# Designing a nanobody against a bacterial heavy metal transport/detoxification protein

The target is a bacterial heavy metal transport/detoxification protein, possibly a single domain of it.

Target sequence: MIIAQNSNAKANFKVDGVCGMCKVRIENSTIKLKGVKSSKWNVNTGQISLIFNEKKIKLNDIHQFIADLGHDTDKIKAPDLAYNSLDACCKYRDPTVVMDHQ

Starting nanobody, numbered sequentially: QVQLVESGGGLVQPRGSLRLSCAASGFTSNIPDVSWYRQAPGKEREMVSTIFFRLRSTNYSDSVKGRFTISRDNAKNTVYLHMNSLKPEDTAVYYCNALLPGGNPWGQGTQVTVSS

In silico complex, binder last:
């Protein structure tokens, strides 16, 4: 029996971030993952849109990878050490920083 | 702060081999994920290969697939780029760079020259 896996799987989920530097970090790092074909993060909605090959990478691993870069997803929170390493202007857990980017 | 030092470059004949090293220090937890890049004169820096520690995965640009292999030695905190079947178009300065939340400095690079 052959279990079909989608080579062009789509996913959309929330990734916390506030700015163009966040967009660059999220998109440029995730596109390097084996099997990720497209990564677009919308700064206004906080939504990432991914196209990826399920034969090469699993969605949960993409969530964990983003979290390890310091960005909370709706599934996995970034470790505090990773979050604290972000530039001050990228500290999305601080409401003042979020407001300053409005 | 994370420090990256490249080494192992040199002059090599076509179809020859080299091993580049990227020694990482200054991190406080896990060894970071590392990308190798290269920049030939007059060209933009381009990604060559990435190794992901937690994911236990590697990725390669099409121009080097089948010829280059990226690996790591966790005990030495070092990432290697094993380059085989070298061509003149592989001539470039090679850099390693860590995938980190706070940004990551570039190393000084190591020159690889493949004679024609």
């Amino acid at each position: 029996m052959i279990i079909a896996q989608n080579s062009n799987a789509k996913a959309n989920f929330k990734v916390d971030g506030v700015c163009g530097m966040c967009k660059v970090r999220i998109e440029n790092s995730t596109i390097k993952l084996k099997g990720v074909k497209s990564s677009k993060w919308n700064v206004n909605t906080g939504q990432i849109s991914l196209i990826f090959n399920e034969k090469k990478i699993k969605l949960n691993d993409i969530h964990q990878f983003i979290a390890d870069l310091g960005h909370d997803t709706d599934k996995i929170k970034a470790p505090d050490l990773a979050y604290n390493s972000l530039d001050a202007c990228c500290k999305y857990r601080d409401p003042t920083v979020v407001m300053d980017h409005q | 702060q994370v420090q990256l030092v490249e080494s192992g470059g040199g002059l090599v004949q076509p179809r020859g081999s080299l091993r580049l090293s990227c020694a990482a220090s200054g991190f406080t937890s896990n060894i970071p994920d590392v990308s190798w890049y290269r920049q030939a004169p007059g060209k933009e820096r381009e990604m060559v290969s990435t190794i992901f520690f937690r994911l236990r995965s590697t990725n390669y640009s099409d121009s080097v697939k089948g010829r280059f292999t990226i690996s790591r030695d966790n005990a030495k905190n070092t990432v290697y780029l094993h380059m085989n079947s070298l061509k003149p178009e592989d001539t470039a300065v090679y850099y390693c760079n860590a995938l980190l939340p706070g940004g990551n400095p570039w190393g000084q690079g190591t020159q690889v020259t493949v004679s024609s």

All structures and binding effects described here come from computation rather than measurement.

## Mutant 1

T28D+R54K+L100P is likely a far poorer binder than its parent, the starting nanobody. In the parent, R54 in CDR2 lies against target Q64 and forms a salt bridge with target D68, while T28 and L100 only graze the target. The mutant cannot be docked reliably. Lysine keeps the charge but has less reach, and proline restricts the CDR3 backbone, so either might contribute.

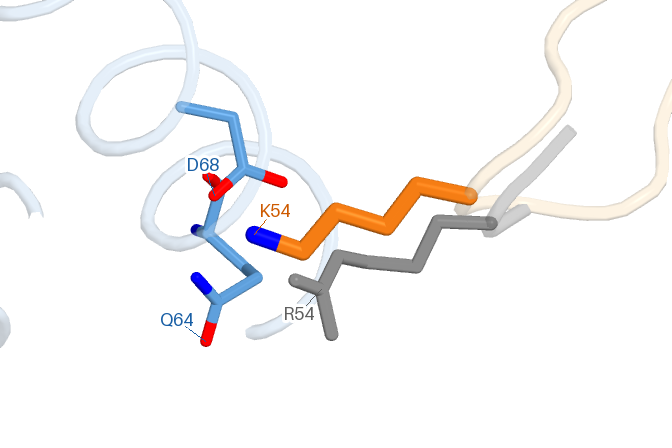
R54K near target Q64 and D68, overlaid on the parent's pose, with the old side chain gray, the new one orange and target residues blue. Throughout, dashed lines are the polar contacts of just the one model drawn; a bond that most other predictions lack is treated as absent in the text.

## Mutant 2

The predicted effect of S29T+F52W+L99Y on binding is severely detrimental, leaving no dependable binding mode. The parent's F52 rests on target K32, L33 and F65, and its L99 skims the same region. Enlarging both side chains may crowd this largely hydrophobic patch.

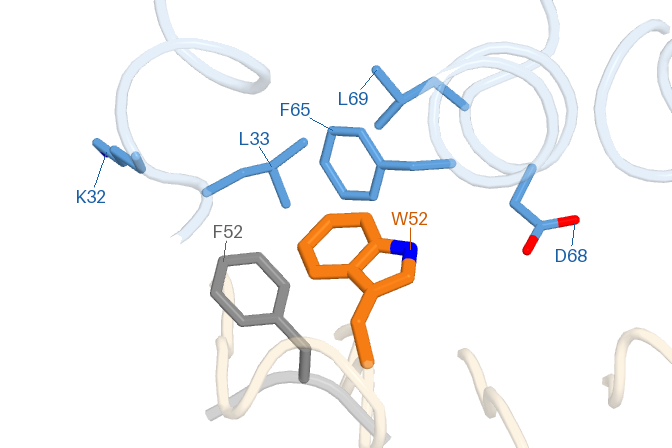
F52W beside target K32, L33 and F65.

## Mutant 3

S35D+R54H+N59E is a large predicted loss for binding, and its placement is uncertain. The parent's N59 hydrogen-bonds to the backbone of target K32 and touches target K34. Acids near these lysines might seem attractive, but burying charge is costly, and a mostly neutral histidine is a poor substitute in the salt bridge to target D68.

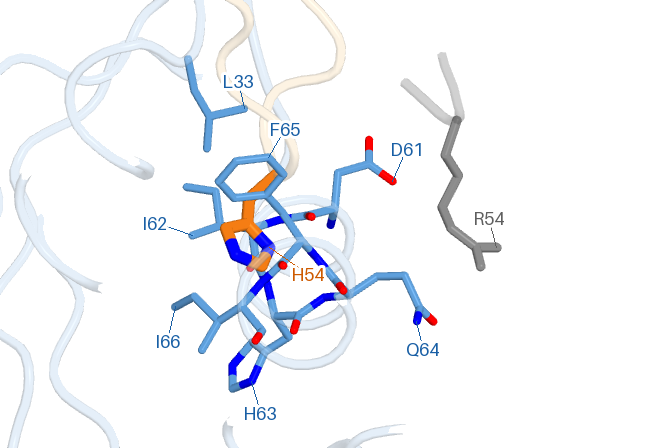
R54H near target D61, Q64 and F65, overlaid on the parent's pose.

## Mutant 4

Our model estimates that D33L+F52Y diminishes binding. In the binder, L33 gains contact with target F65, and Y52 hydrogen-bonds to the backbone of target K32. However, binder Y37 and N59 lose their hydrogen bonds to that lysine, which may outweigh the gains.

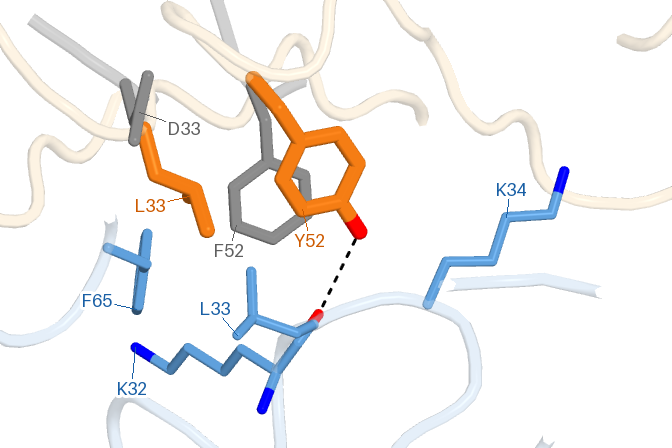
D33L and F52Y beside target K32, L33, K34 and F65.

## Mutant 5

Set against the parent, T50D+L99F+P101V is predicted to be a much weaker binder, with no trustworthy pose. The parent's P101 in CDR3 fits against target L69, A82 and S85, and its backbone hydrogen-bonds to target R25. Valine may fail to preserve that loop shape, although the other replacements could also be responsible.

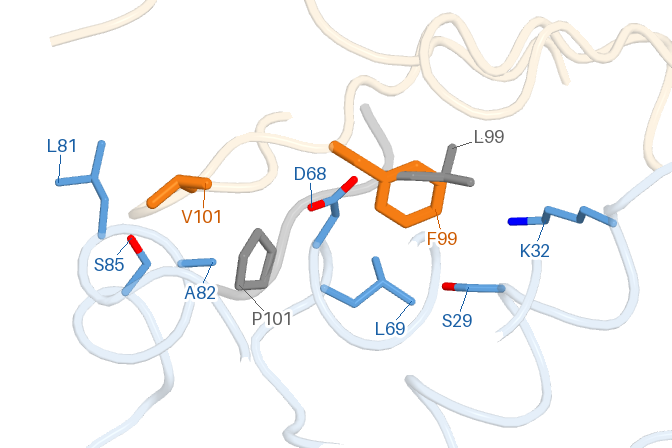
L99F and P101V near target K32, L69, A82 and S85, overlaid on the parent's pose.

## Mutant 6

For T28I+N30L, we expect binding to be far weaker than the parent's. Within CDR1, L30 gains contact with target L81, while I28 loses threonine's faint touch on it. Binder L99 also reaches target S29. These modest changes do not explain so large a decline.

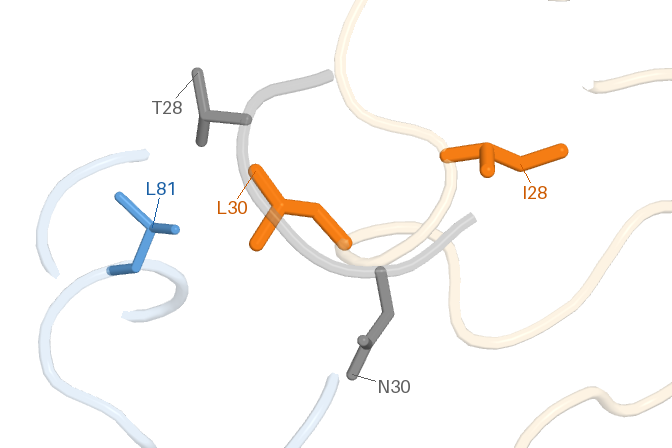
T28I and N30L near target L81, with the parent overlaid on the mutant's pose.

## Mutant 7

D33Q+T50S+P101L likely makes a much poorer binder than the parent, and no convincing complex emerges. Binder D33 and T50 make only marginal contacts beforehand, so suspicion falls on losing the well-seated proline, though its effect is not isolated.

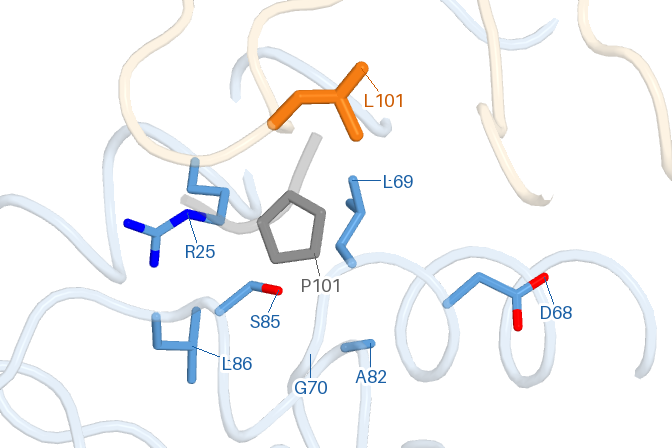
P101L near target R25, L69, A82 and S85, overlaid on the parent's pose.

## Mutant 8

The computed effect of P32V+F52Y+G102N on binding is favorable, and this mutant becomes the parent. Where proline made no lasting contact, binder V32 meets target F65, D68 and L69, a plausible fit for a small hydrophobic side chain. Binder Y52 hydrogen-bonds to the backbone of target K32 while keeping contact with target L33 and F65. Binder N102 remains peripheral, but N30 now hydrogen-bonds to target S85 and the L81 backbone. Since F52Y also appears in mutant 4, tyrosine does not guarantee improvement.

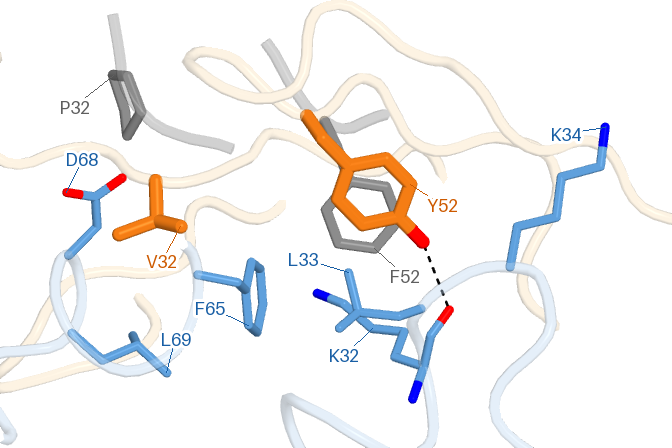
P32V and F52Y beside target K32, L33, F65, D68 and L69.

## Mutant 9

N30R+P101W is a major predicted loss for binding, with no reliable docking. It removes both the asparagine bonded to target L81 and S85 and the proline seated on target L69 and A82. The much larger replacements may not fit along these target helices.

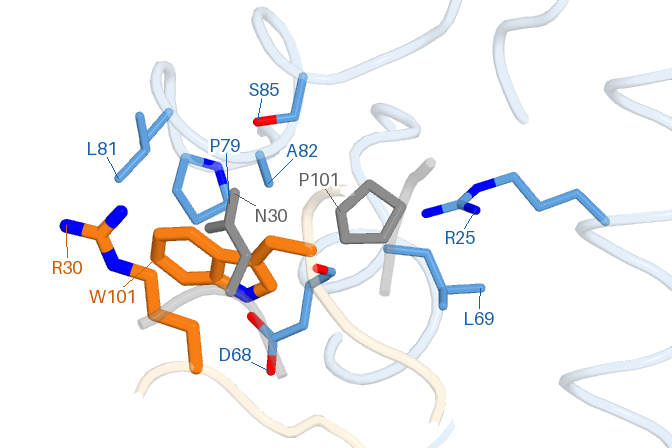
N30R and P101W near target L69, L81, A82 and S85.

## Mutant 10

Our model estimates that L100R+G103F leaves binding essentially unchanged, so the parent stays. Binder positions 100 and 104 lose hydrogen bonds to target R25, N30 lets go of target L81, and P101 regains target S85. Neither new side chain engages the target much, which may be why their bulk is tolerated.

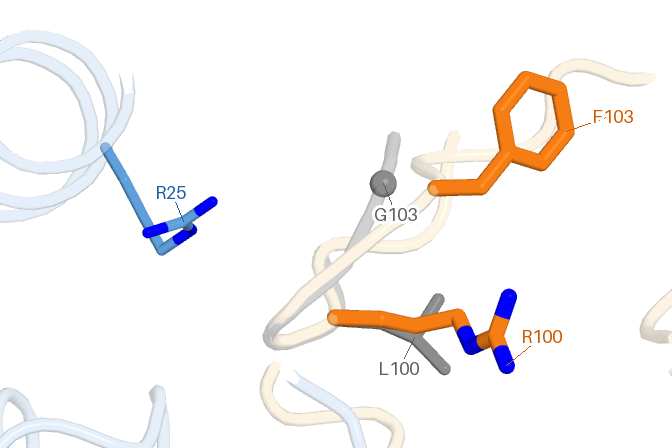
L100R and G103F near target R25.

## Mutant 11

Compared with the parent, S29A+R54S+G103P is predicted to be a weaker binder. Binder S54 keeps a hydrogen bond to target D68, but the salt bridge and the contact with target Q64 disappear. Binder L100 and N104 lose their hydrogen bonds to target R25, and L99 leaves target S29, perhaps because proline reshapes CDR3.

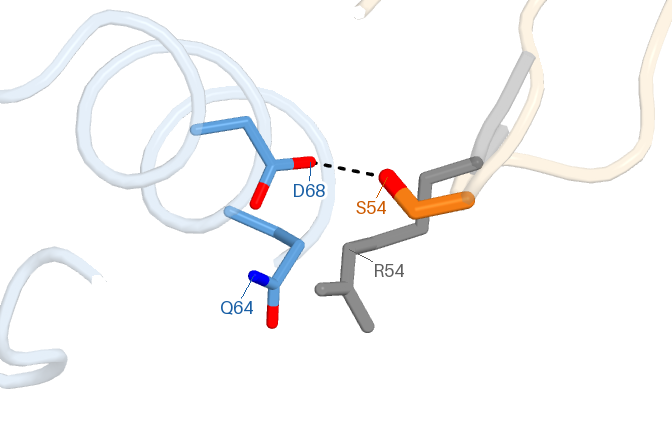
R54S beside target Q64 and D68.

## Mutant 12

For F27Y+G103R, we expect binding on par with the parent's, and the parent is retained. Neither position holds a steady contact in the mutant. Binder V32 loses target L69, L99 loses target S29, and L100 loses its bond to target R25, all at little apparent cost.

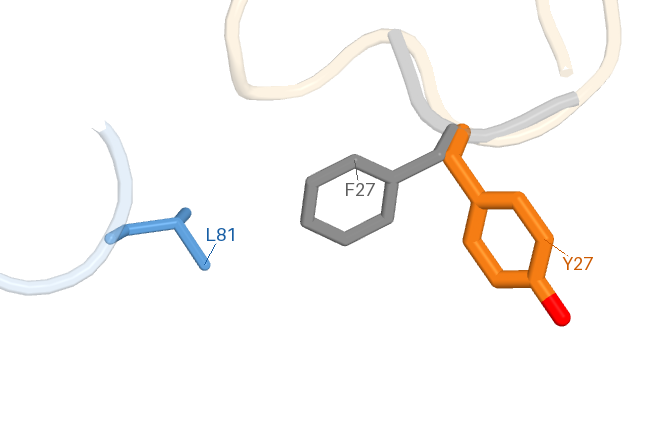
F27Y near target L81.

## Mutant 13

Y52K+N59S+L100Y is likely a far poorer binder than the parent and cannot be placed with confidence. Binder K52 would bring positive charge to hydrophobic target L33 and F65, close to target K32 and K34. Shortening binder N59 may also sacrifice its contact with target K34.

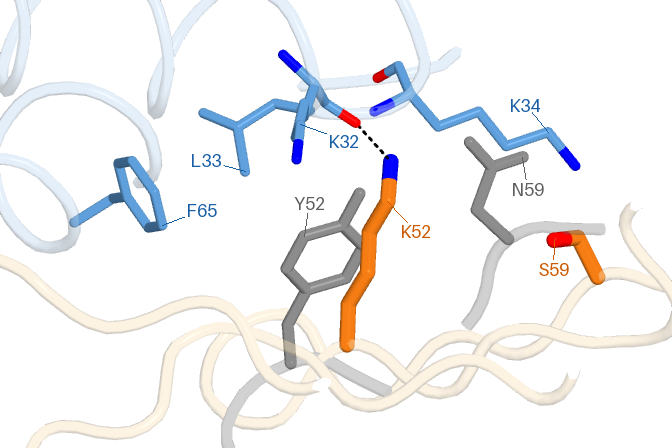
Y52K and N59S near target K32, L33, K34 and F65.

## Mutant 14

The modelled effect of F27N+N30G+N102D on binding is detrimental. Glycine loses the hydrogen bonds that binder N30 makes to target L81 and S85. Binder D102 and P101 gain contact with target S85, apparently too little to compensate, although F27N could also matter by disturbing CDR1.

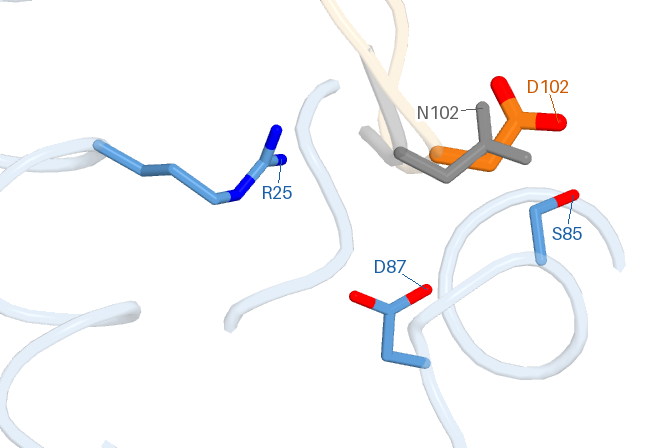
N102D near target R25, S85 and D87.

## Mutant 15

T58S+L99W+L100E is predicted to be binding-neutral and is not carried forward. Binder L99 contacts target S29, F65 and L69, whereas W99 lies along target R25, N28, S29 and K32. Binder S35 gains a hydrogen bond to target K32, but Y52 leaves target F65, and positions 100 and 104 lose their bonds to target R25. The larger ring seems to trade one surface for another.

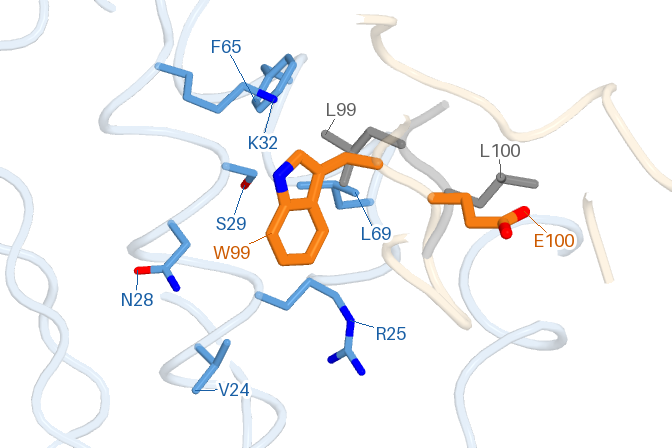
L99W and L100E near target R25, N28, S29, K32, F65 and L69.

## Mutant 16

Our model estimates that D33K+N59K sharply diminishes binding, leaving the pose unresolved. In the parent, D33 brushes target F65 and N59 touches target K34. Both replacements add positive charge near target K32 or K34, making repulsion a plausible cause.

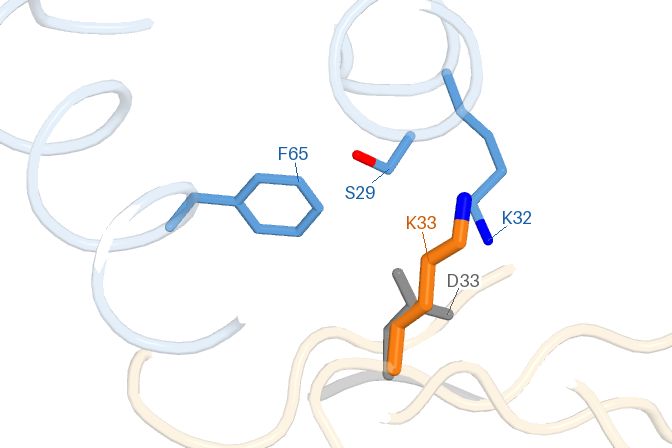
D33K near target S29, K32 and F65, overlaid on the parent's pose.

## Mutant 17

Against the parent, S35Q+P101L is predicted to be a much weaker binder, with no credible placement. Once again the proline that meets target R25, L69 and A82 is gone. Glutamine may also be too long for binder position 35, where serine just reaches target K32.

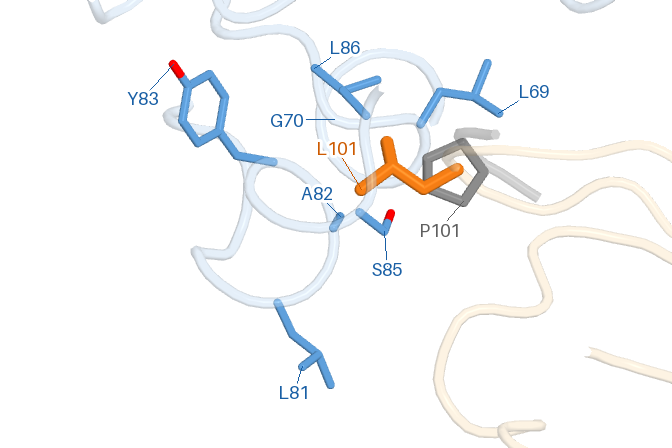
P101L near target L69, A82 and S85, overlaid on the parent's pose.

## Mutant 18

For D33S+R54S, we expect binding similar to the parent's, so the parent stands. Binder S54 hydrogen-bonds to target D68, neighboring L55 picks up target Q64, and S33 makes no lasting contact. Binder L100 and N104 lose their bonds to target R25. The salt bridge at position 54 therefore seems dispensable here, and its loss alone may not explain mutant 11.

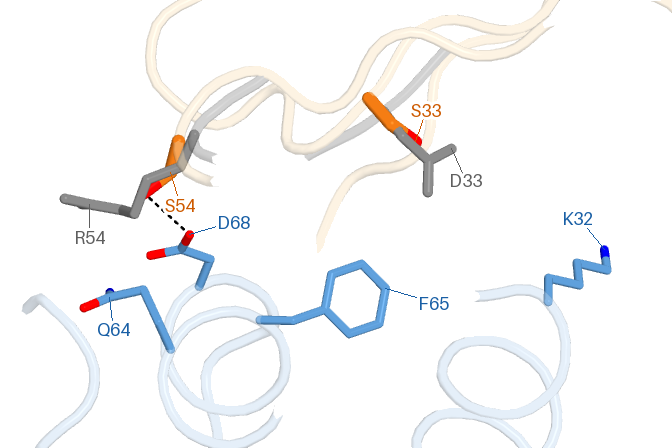
D33S and R54S near target K32, Q64, F65 and D68.

## Mutant 19

S29Q+Y52P is likely a better binder than the parent and replaces it. Binder Q29, like serine, only grazes target L81. Binder P52 keeps contact with target L33 but gives up target F65 and the hydrogen bond to the target K32 backbone, while binder S35 gains a hydrogen bond to K32. A compact proline may stiffen CDR2 or let the surfaces settle together, but the contacts do not fully explain the gain.

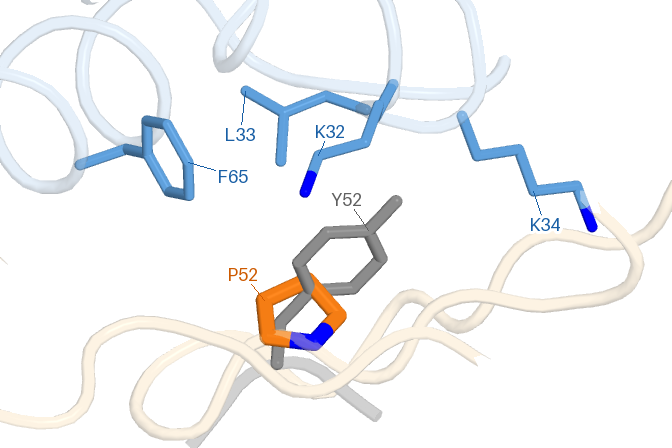
Y52P beside target K32, L33, K34 and F65.

## What the target wants

Mutant 19 is the best design overall. It carries S29Q+P32V+F52P+G102N relative to the start, has a confidently modelled interface, and is predicted to bind far better.

Final sequence: QVQLVESGGGLVQPRGSLRLSCAASGFTQNIVDVSWYRQAPGKEREMVSTIPFRLRSTNYSDSVKGRFTISRDNAKNTVYLHMNSLKPEDTAVYYCNALLPNGNPWGQGTQVTVSS

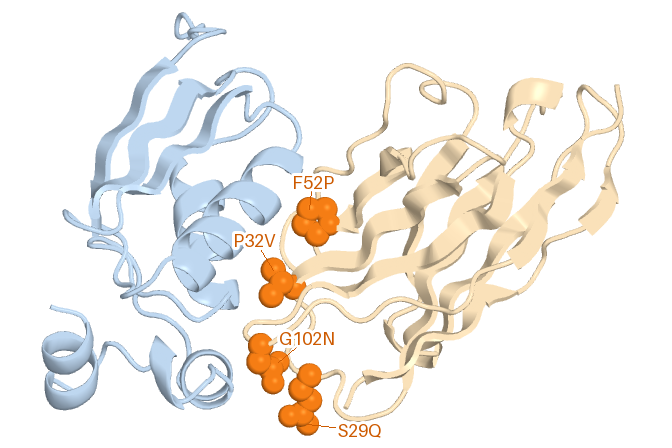
The final complex, with the target pale blue, the binder pale orange and side chains that differ from the start as orange spheres.

The predictions favor compact hydrophobic side chains over target L33, F65, L69 and A82, supplied by binder V32, P52, L99 and P101. Polar partners surround them. Target K32 forms a salt bridge with binder D33 and hydrogen bonds with binder S35 and N59. Binder N30 bonds to target L81 and S85, and the CDR3 loop bonds to target R25. Target D68 pairs with binder R54, although serine can serve there. Binder positions 100 and 103 accept some large side chains without a predicted gain.

The predictions discourage replacing binder P101, N30 or N59, since every mutant that does so fares worse, and they argue against adding lysines near target K32 and K34. Because replacements always come in groups, these preferences are inferences from recurring patterns.